# Recognition of Mini-ribonuclease 3 by a helical minibinder

The site on bacterial Mini-ribonuclease 3 posed a problem of mixed chemistry. Its helices presented aliphatic and aromatic side chains among charged and hydroxyl-bearing ones, so a 66-residue minibinder had to cover nonpolar surface while leaving polar groups either paired or open to water.

Target sequence: MEQGLNEFIRKQFALEKQDIRSYSPLTLAFIGDGVFDLIVRTVIVGEGNTKPSMLHGHSAHFVKATAQSKMMECLETLLTEEEESYYRRGRNAKSKTTAKNASVIDYRRATGLETLMGYLYLTGQLERAIELTRKGLEYYGK

Starting binder: MKEEIKALVEEIKELAKEATKKPMAAKIIVFFARGIADSEEVSEEEKYNELKEILADLQEMVAEQQ

Here is the predicted structure of the unmutated complex.
């Protein structure tokens, strides 16, 4: 059950498998951003119909980035060596984002998490991505 | 304004437990409320307004349960 959504999409669109090491950290973060949102939104709609503030806006980039950065306080100690490598590559990736204050650290840590999530998704480890997201939400959402 | 923001987050935390059926849904609501409060990219006035909107929605959700 560790290969599902990614594999089915690749088959439906006749996509060739790429070497995971050929993806830049920012490309991995691009798809990992979507993976994180899918997980969170799935839990939210699991309540049924919900109110507008629960559906919009709160996943605005910098609000989400702050929260993602904070949840990494928990997750950093749970990563395997390979997972930590992808997190660090994303955290250290150069970006055209123009944060000019202490939030630069939060943005970099959030990008690292999204890079890791993209790596996990594209390598058939979606269940691990879900597990890490759940643990982080339990840590920062308490 | 910072004390008011902190109070709103605590109020949201307590009300989310009552408004949602699943503990994880409440935690996600708190996750984003804290993200708003802790953001350095959002003005204090904007934080206040967004947190008040979340609180109002939670209050409505609780009212609809009965």
């Amino acid at each position: 059950m560790e290969q599902g959504l990614n594999e089915f999409i690749r088959k439906q669109f006749a996509l060739e498998k790429q070497d995971i090491r050929s993806y830049s950290p920012l490309t991995l973060a691009f798809i990992g951003d979507g993976v994180f949102d899918l997980i969170v939104r799935t839990v939210i709609v699991g309540e049924g119909n919900t109110k507008p503030s629960m559906l919009h806006g709160h996943s605005a980039h910098f609000v989400k980035a702050t929260a993602q950065s904070k949840m990494m306080e928990c997750l950093e100690t749970l990563l395997t060596e390979e997972e930590e490598s992808y997190y660090r590559r994303g955290r250290n990736a150069k970006s055209k984002t123009t944060a000019k204050n202490a939030s630069v650290i939060d943005y970099r840590r959030a990008t690292g998490l999204e890079t890791l999530m993209g790596y996990l998704y594209l390598t058939g480890q979606l269940e691990r991505a879900i597990e890490l997201t759940r643990k982080g939400l339990e840590y920062y959402g308490k | 304004m910072k004390e008011e923001i902190k109070a709103l987050v605590e109020e949201i935390k307590e009300l989310a437990k009552e408004a949602t059926k699943k503990p994880m849904a409440a935690k996600i609501i708190v996750f984003f409320a804290r993200g708003i409060a802790d953001s350095e990219e959002v003005s204090e006035e904007e934080k206040y307004n967004e947190l008040k909107e979340i609180l109002a929605d939670l209050q409505e959700m609780v009212a609809e349960q009965q």

All structures and binding effects described here, however plausible, were computed rather than measured.

At the start, the binder's second helix lay across the nonpolar surface, and its third met target K51, S53 and M54. Each step made replacements in the reference, the best design up to that point.

## Step 1. F31->I/D57->Q/L58->I

Against the reference, the F31->I/D57->Q/L58->I variant was predicted to lose on affinity. In binder helix 2, F31 had sat among target F36, A67, M71, L137 and Y140, whereas the smaller isoleucine reached only Y140. In helix 3, Q57 gave up the aspartate's hydrogen bonds to target S53, and I58 lost hold of target M54. An underfilled pocket was a likely cause, though inseparable from these other losses.

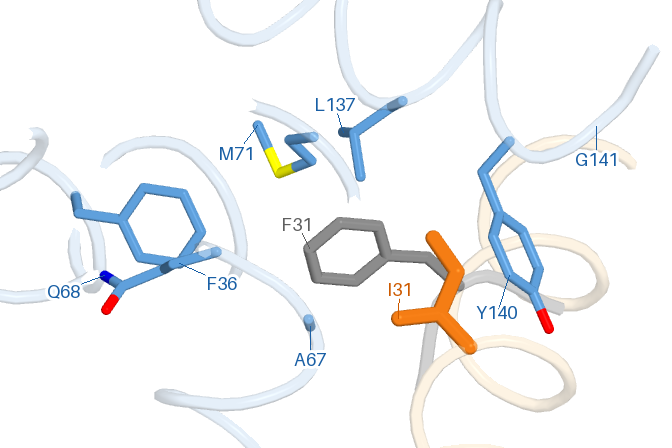
F31->I, with the old side chain gray, the new one orange, and target residues including F36, M71 and Y140 blue. In every panel, a dashed line is a polar contact in that particular model; the discussion ignores those that don't recur across predictions.

## Step 2. K22->Y/V42->F

The K22->Y/V42->F variant gave roughly equal predicted affinity and was not adopted. Binder loop residue 22 kept its hydrogen bond to target E47, a backbone interaction that needed no lysine, and added contact with target G46. Binder residue 42 exchanged target F62 for V63. The new rings apparently rearranged peripheral packing without improving it.

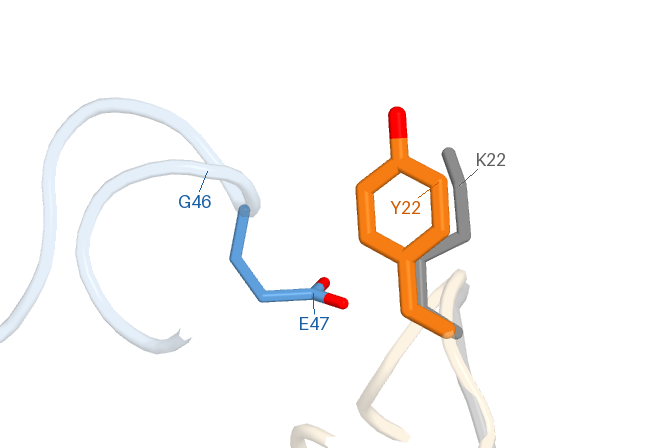
K22->Y beside target G46 and E47.

## Step 3. I28->V/S39->T

Put simply, I28->V/S39->T was predicted to make the binder stick more tightly. In the loop after helix 2, S39 had only grazed target T66; threonine, with a methyl beside its hydroxyl, both hydrogen-bonded to it and rested against it. Binder V28 lost target V40 but retained V43, I44 and L137, while binder E50 gained a hydrogen bond to target S59. Neither replacement was tested alone, and both entered the reference.

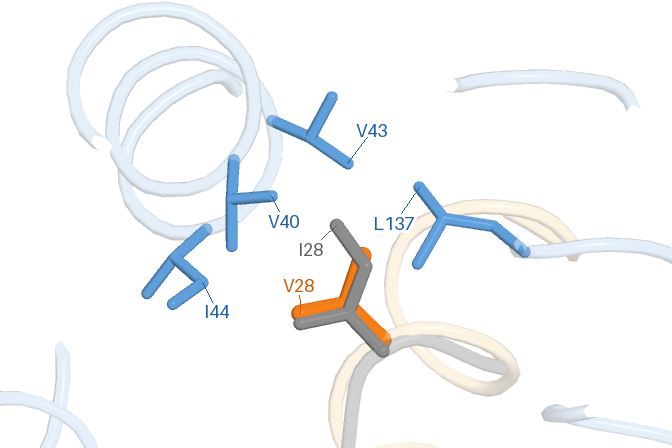
I28->V among target V40, V43, I44 and L137.

## Step 4. R34->Y/T39->F

The R34->Y/T39->F variant lost heavily to the reference on computed affinity. Binder R34, in helix 2, had hydrogen-bonded with target Y140, and binder T39 with target T66. Phenylalanine lacked the hydroxyl for the latter bond, but the variant could not be placed reliably, leaving its contacts unknown.

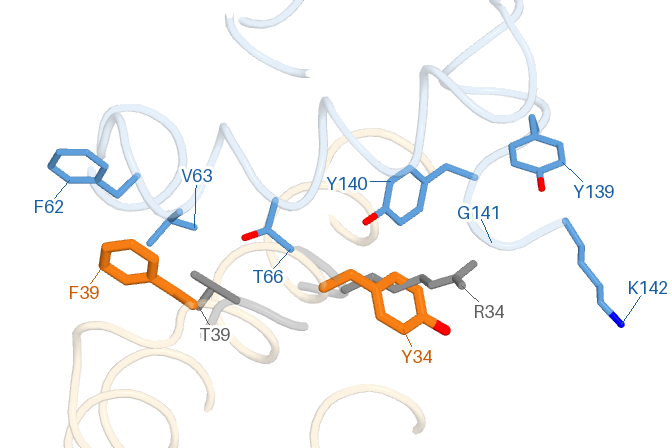
R34->Y/T39->F with target residues including F62, T66 and Y140.

## Step 5. F31->Y/F32->W

F31->Y/F32->W led to a predicted loss of affinity. Binder Y31 kept the same pocket neighbours, and W32 extended beyond target V40 to I44, M54, G57 and H58. Meanwhile, binder T39 parted from target T66. Burying a hydroxyl, or shifting the helix to admit an indole, may have cost more than the broader contact returned.

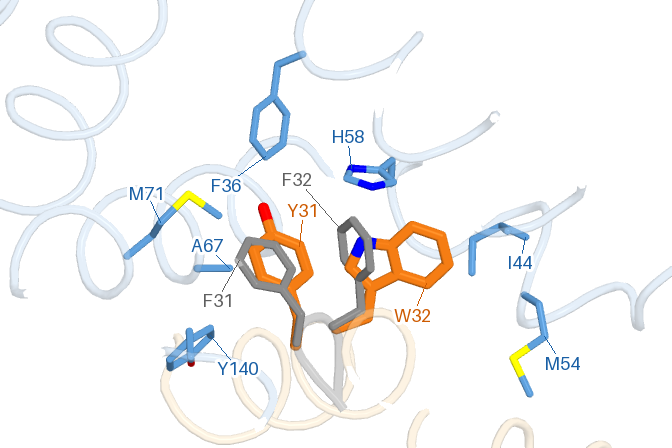
F31->Y/F32->W among target residues including F36, I44, H58 and Y140.

## Step 6. E53->K/D57->A/M61->E

In short, E53->K/D57->A/M61->E was expected to loosen binding. Along binder helix 3, residue 53 lost an already marginal contact, A57 touched target S53 without the aspartate's hydrogen bonds, and residue 61 moved from target K51 to M54. The backbone bonds from binder K21 and K22 to target E47 also disappeared, suggesting a wider change in seating.

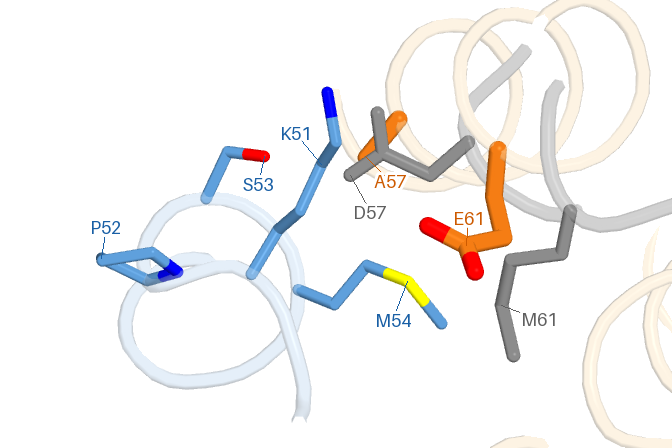
D57->A/M61->E beside target K51, P52, S53 and M54.

## Step 7. K27->Y/V28->A

Against the reference, the K27->Y/V28->A variant won on predicted affinity. In binder helix 2, Y27 retained the lysine's contacts with target E138 and G141 and added K142, whose methylene chain could suit an aromatic face. Binder A28 kept only target V43, while binder F32 picked up the relinquished I44. The smaller residue may have let its neighbours settle closer, although the ring could equally have supplied the gain. Both were carried forward.

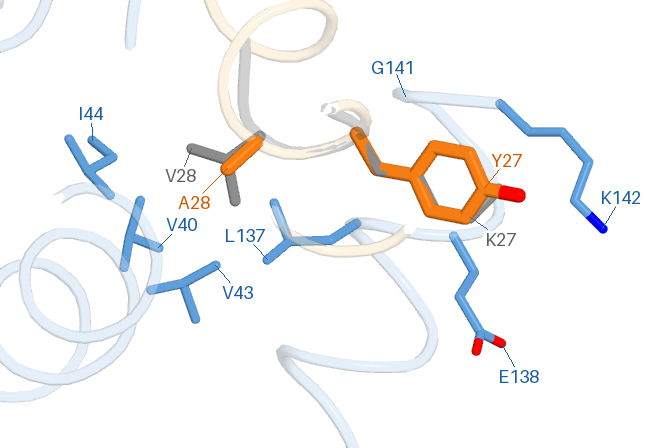
K27->Y/V28->A with target residues including V43, E138, G141 and K142.

## Step 8. T20->V/A25->V/I36->M

T20->V/A25->V/I36->M brought a predicted affinity gain and became the reference. The partners were unchanged: binder loop residue 20 still brushed target E47, while helix 2 residues 25 and 36 lay against target E47 and V63, respectively. Binder F32 gained target K64, and binder E50 lost its bond to target S59. Snugger nonpolar packing was plausible, but the contacts did not clearly explain the gain.

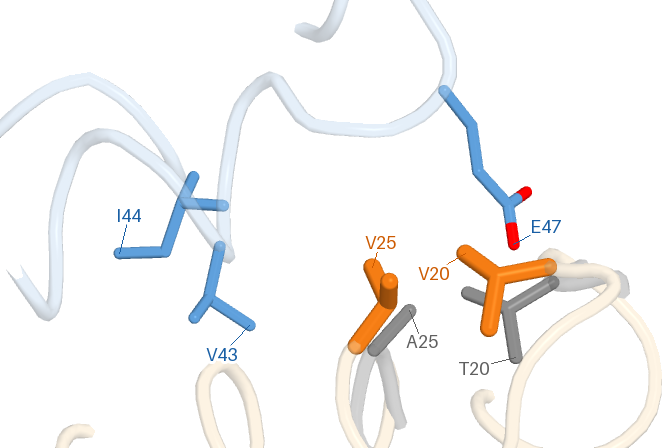
T20->V/A25->V near target V43, I44 and E47.

## Step 9. V20->H/G35->Y/E41->S

Put simply, V20->H/G35->Y/E41->S made the modelled binding far weaker. Binder G35, in helix 2, had approached target Y140 closely enough for a backbone hydrogen bond, perhaps leaving no room for a ring. In the binder's loops, V20 had skimmed target E47, and E41 had leaned on target F62. No trustworthy arrangement emerged to show what replaced these contacts.

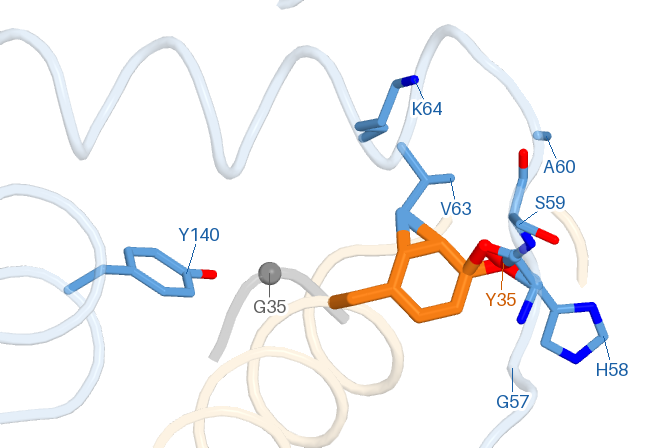
G35->Y with target residues including H58, V63, K64 and Y140.

## Step 10. I29->W/G35->L/E60->N

The I29->W/G35->L/E60->N variant fell far behind the reference in predicted affinity, and its placement was uncertain. Crowding at binder position 35 was again a possible cause. However, tryptophan also added bulk where binder I29 had met target M54, and neutral asparagine could not reproduce the salt bridge from binder E60 to target K51.

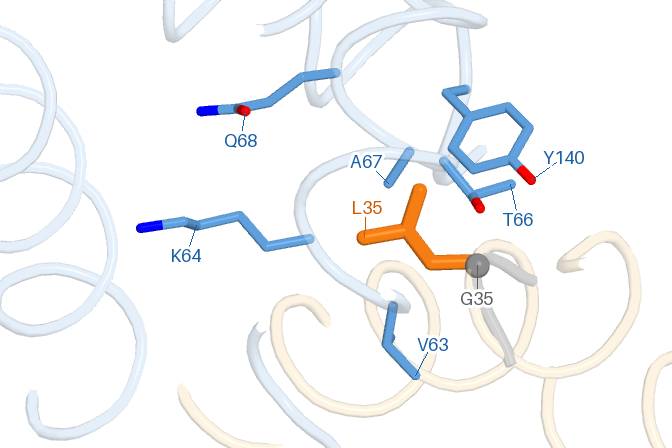
G35->L overlaid on the reference pose, near target residues including V63, A67 and Y140.

## Step 11. R34->W/D57->Q/M61->L

R34->W/D57->Q/M61->L produced a large predicted affinity loss. Binder W34 still touched target Y140 but no longer hydrogen-bonded to it. Binder Q57 kept only the bond to the backbone of target S53, and both it and L61 lost target K51. Polar pairing thus deteriorated on both contacting helices, which probably contributed.

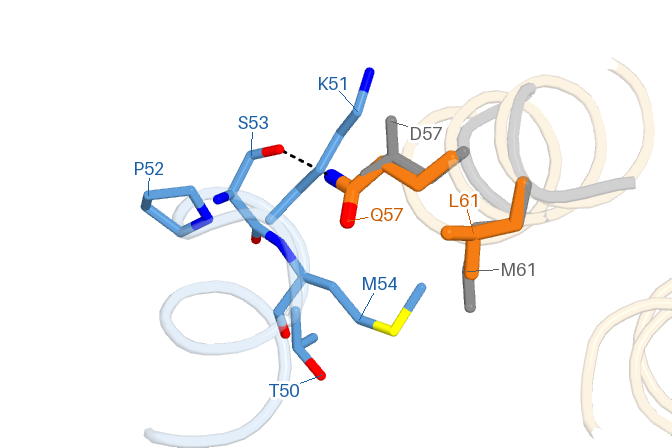
D57->Q/M61->L beside target residues T50 through M54.

## Step 12. K21->R/V25->L/T39->I

In plain terms, K21->R/V25->L/T39->I was predicted to make the binder hold much less tightly. Binder K21 and V25 had both met target E47, and binder T39 had bonded to target T66. Isoleucine removed a hydroxyl and leucine demanded more space, but without a dependable structure the cause remained open.

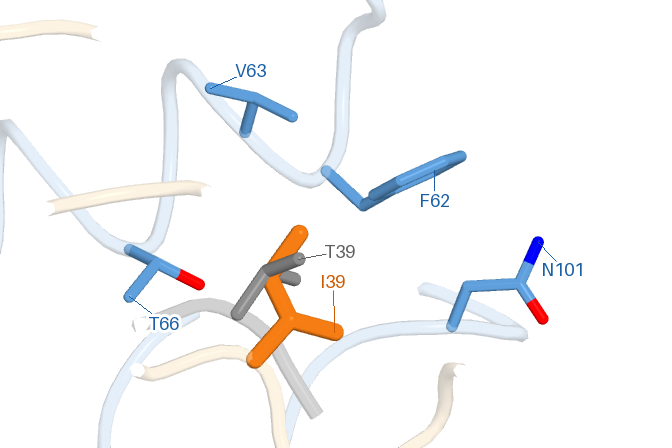
T39->I with target F62, V63, T66 and N101.

## Step 13. K22->Y/M61->E

Against the reference, K22->Y/M61->E lost by a wide margin on computed affinity. Binder Y22 preserved the interactions with target E47, whereas E61 scarcely reached target K51 despite their opposite charges. Binder I54 also left target M54. Step 2 had included Y22 and lost the same K51 contact without evident cost, so a poorly paired carboxylate was the likelier liability. The contacts alone did not explain so large a drop.

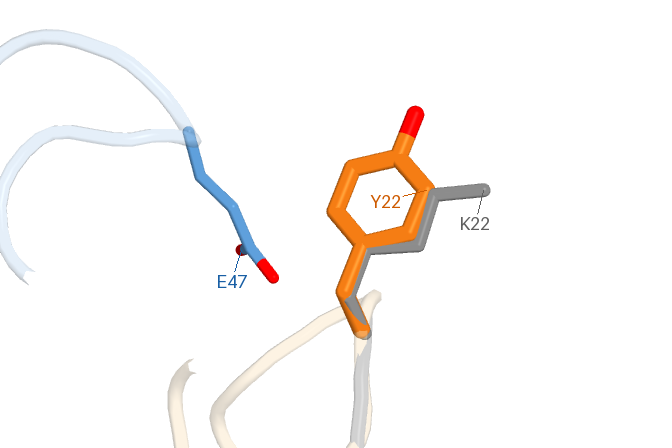
K22->Y beside target E47.

## Step 14. V30->L/E41->F

V30->L/E41->F gave a steep fall in predicted affinity. Binder F41 met target F62, as the glutamate had. In helix 2, L30 lost the valine's contact with target G141, binder R34 lost a backbone bond to target Y140, and binder Y27 traded target K142 for L137. The longer leucine may have disturbed the fit against the target's C-terminal end.

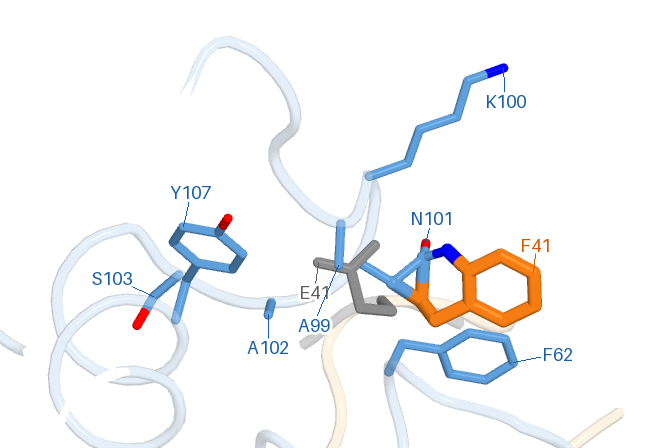
E41->F near target residues including F62, S103 and Y107.

## Step 15. R34->H/V42->I

Simply stated, R34->H/V42->I was expected to weaken binding. Binder H34 preserved the arginine's hydrogen bonds and packing with target Y140. Binder loop residue 42, however, lost target F62, and binder I54 lost target M54. Either the reduced packing or the removal of arginine's charge could have mattered.

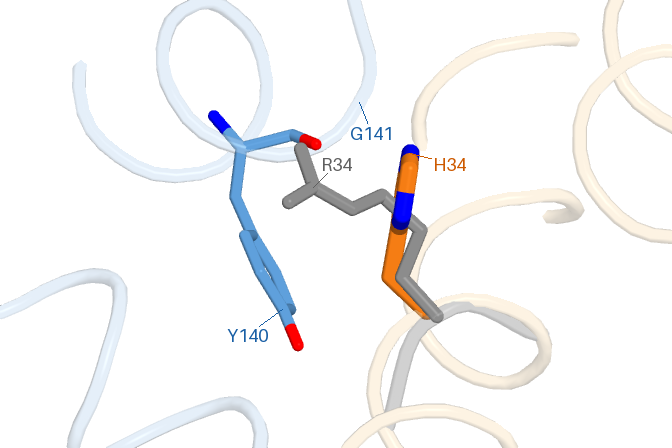
R34->H beside target Y140 and G141.

## Step 16. E41->L/M61->F/E64->Y

The E41->L/M61->F/E64->Y variant trailed the reference in predicted affinity. Binder L41 added target S103 and Y107 to its contact with F62. In helix 3, F61 shifted from target K51 to G48, N49 and T50, while Y64 forfeited the salt bridge to K51. The added packing apparently did not compensate for loosening the hold on that lysine.

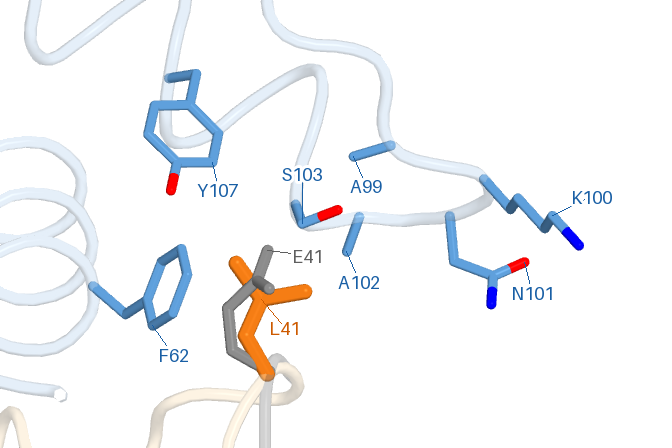
E41->L near target residues including F62, S103 and Y107.

## The resulting design and the target's preferences

The best design was the reference from step 8, carrying T20->V/A25->V/K27->Y/I28->A/I36->M/S39->T. Its predicted binding was far better than that of the starting design, and its interface was modelled with confidence.

Final binder: MKEEIKALVEEIKELAKEAVKKPMVAYAIVFFARGMADTEEVSEEEKYNELKEILADLQEMVAEQQ

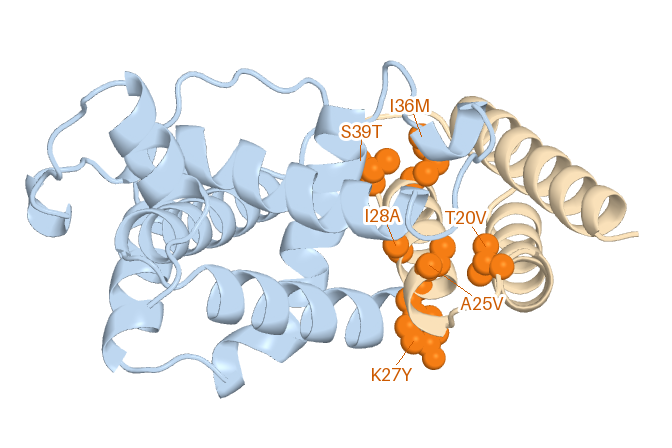
The final complex, with the target pale blue, the binder pale orange and side chains differing from the start as orange spheres.

Because replacements came in groups, the preferences at single positions remained inferences. Along binder helix 2, the predictions favored phenylalanine at 31 and 32 against the target's nonpolar surface, tyrosine at 27 paired with a small residue at 28, valine at 25 and 30, and methionine at 36.

Around this core they favored well-matched polar partners: the backbone of binder residues 21 and 22 for target E47, binder R34 and D38 for target Y140, and threonine at 39 for target T66. On binder helix 3, they favored aspartate at 57 for target S53, and glutamates at 60 and 64 with methionine at 61 around target K51.

The predictions disfavored variants with bulk at binder position 35, large nonpolar residues at 39, rings at 34, glutamate at 61, or a smaller or more polar side chain at 31. They also argued against widening contact at the expense of established hydrogen bonds and salt bridges.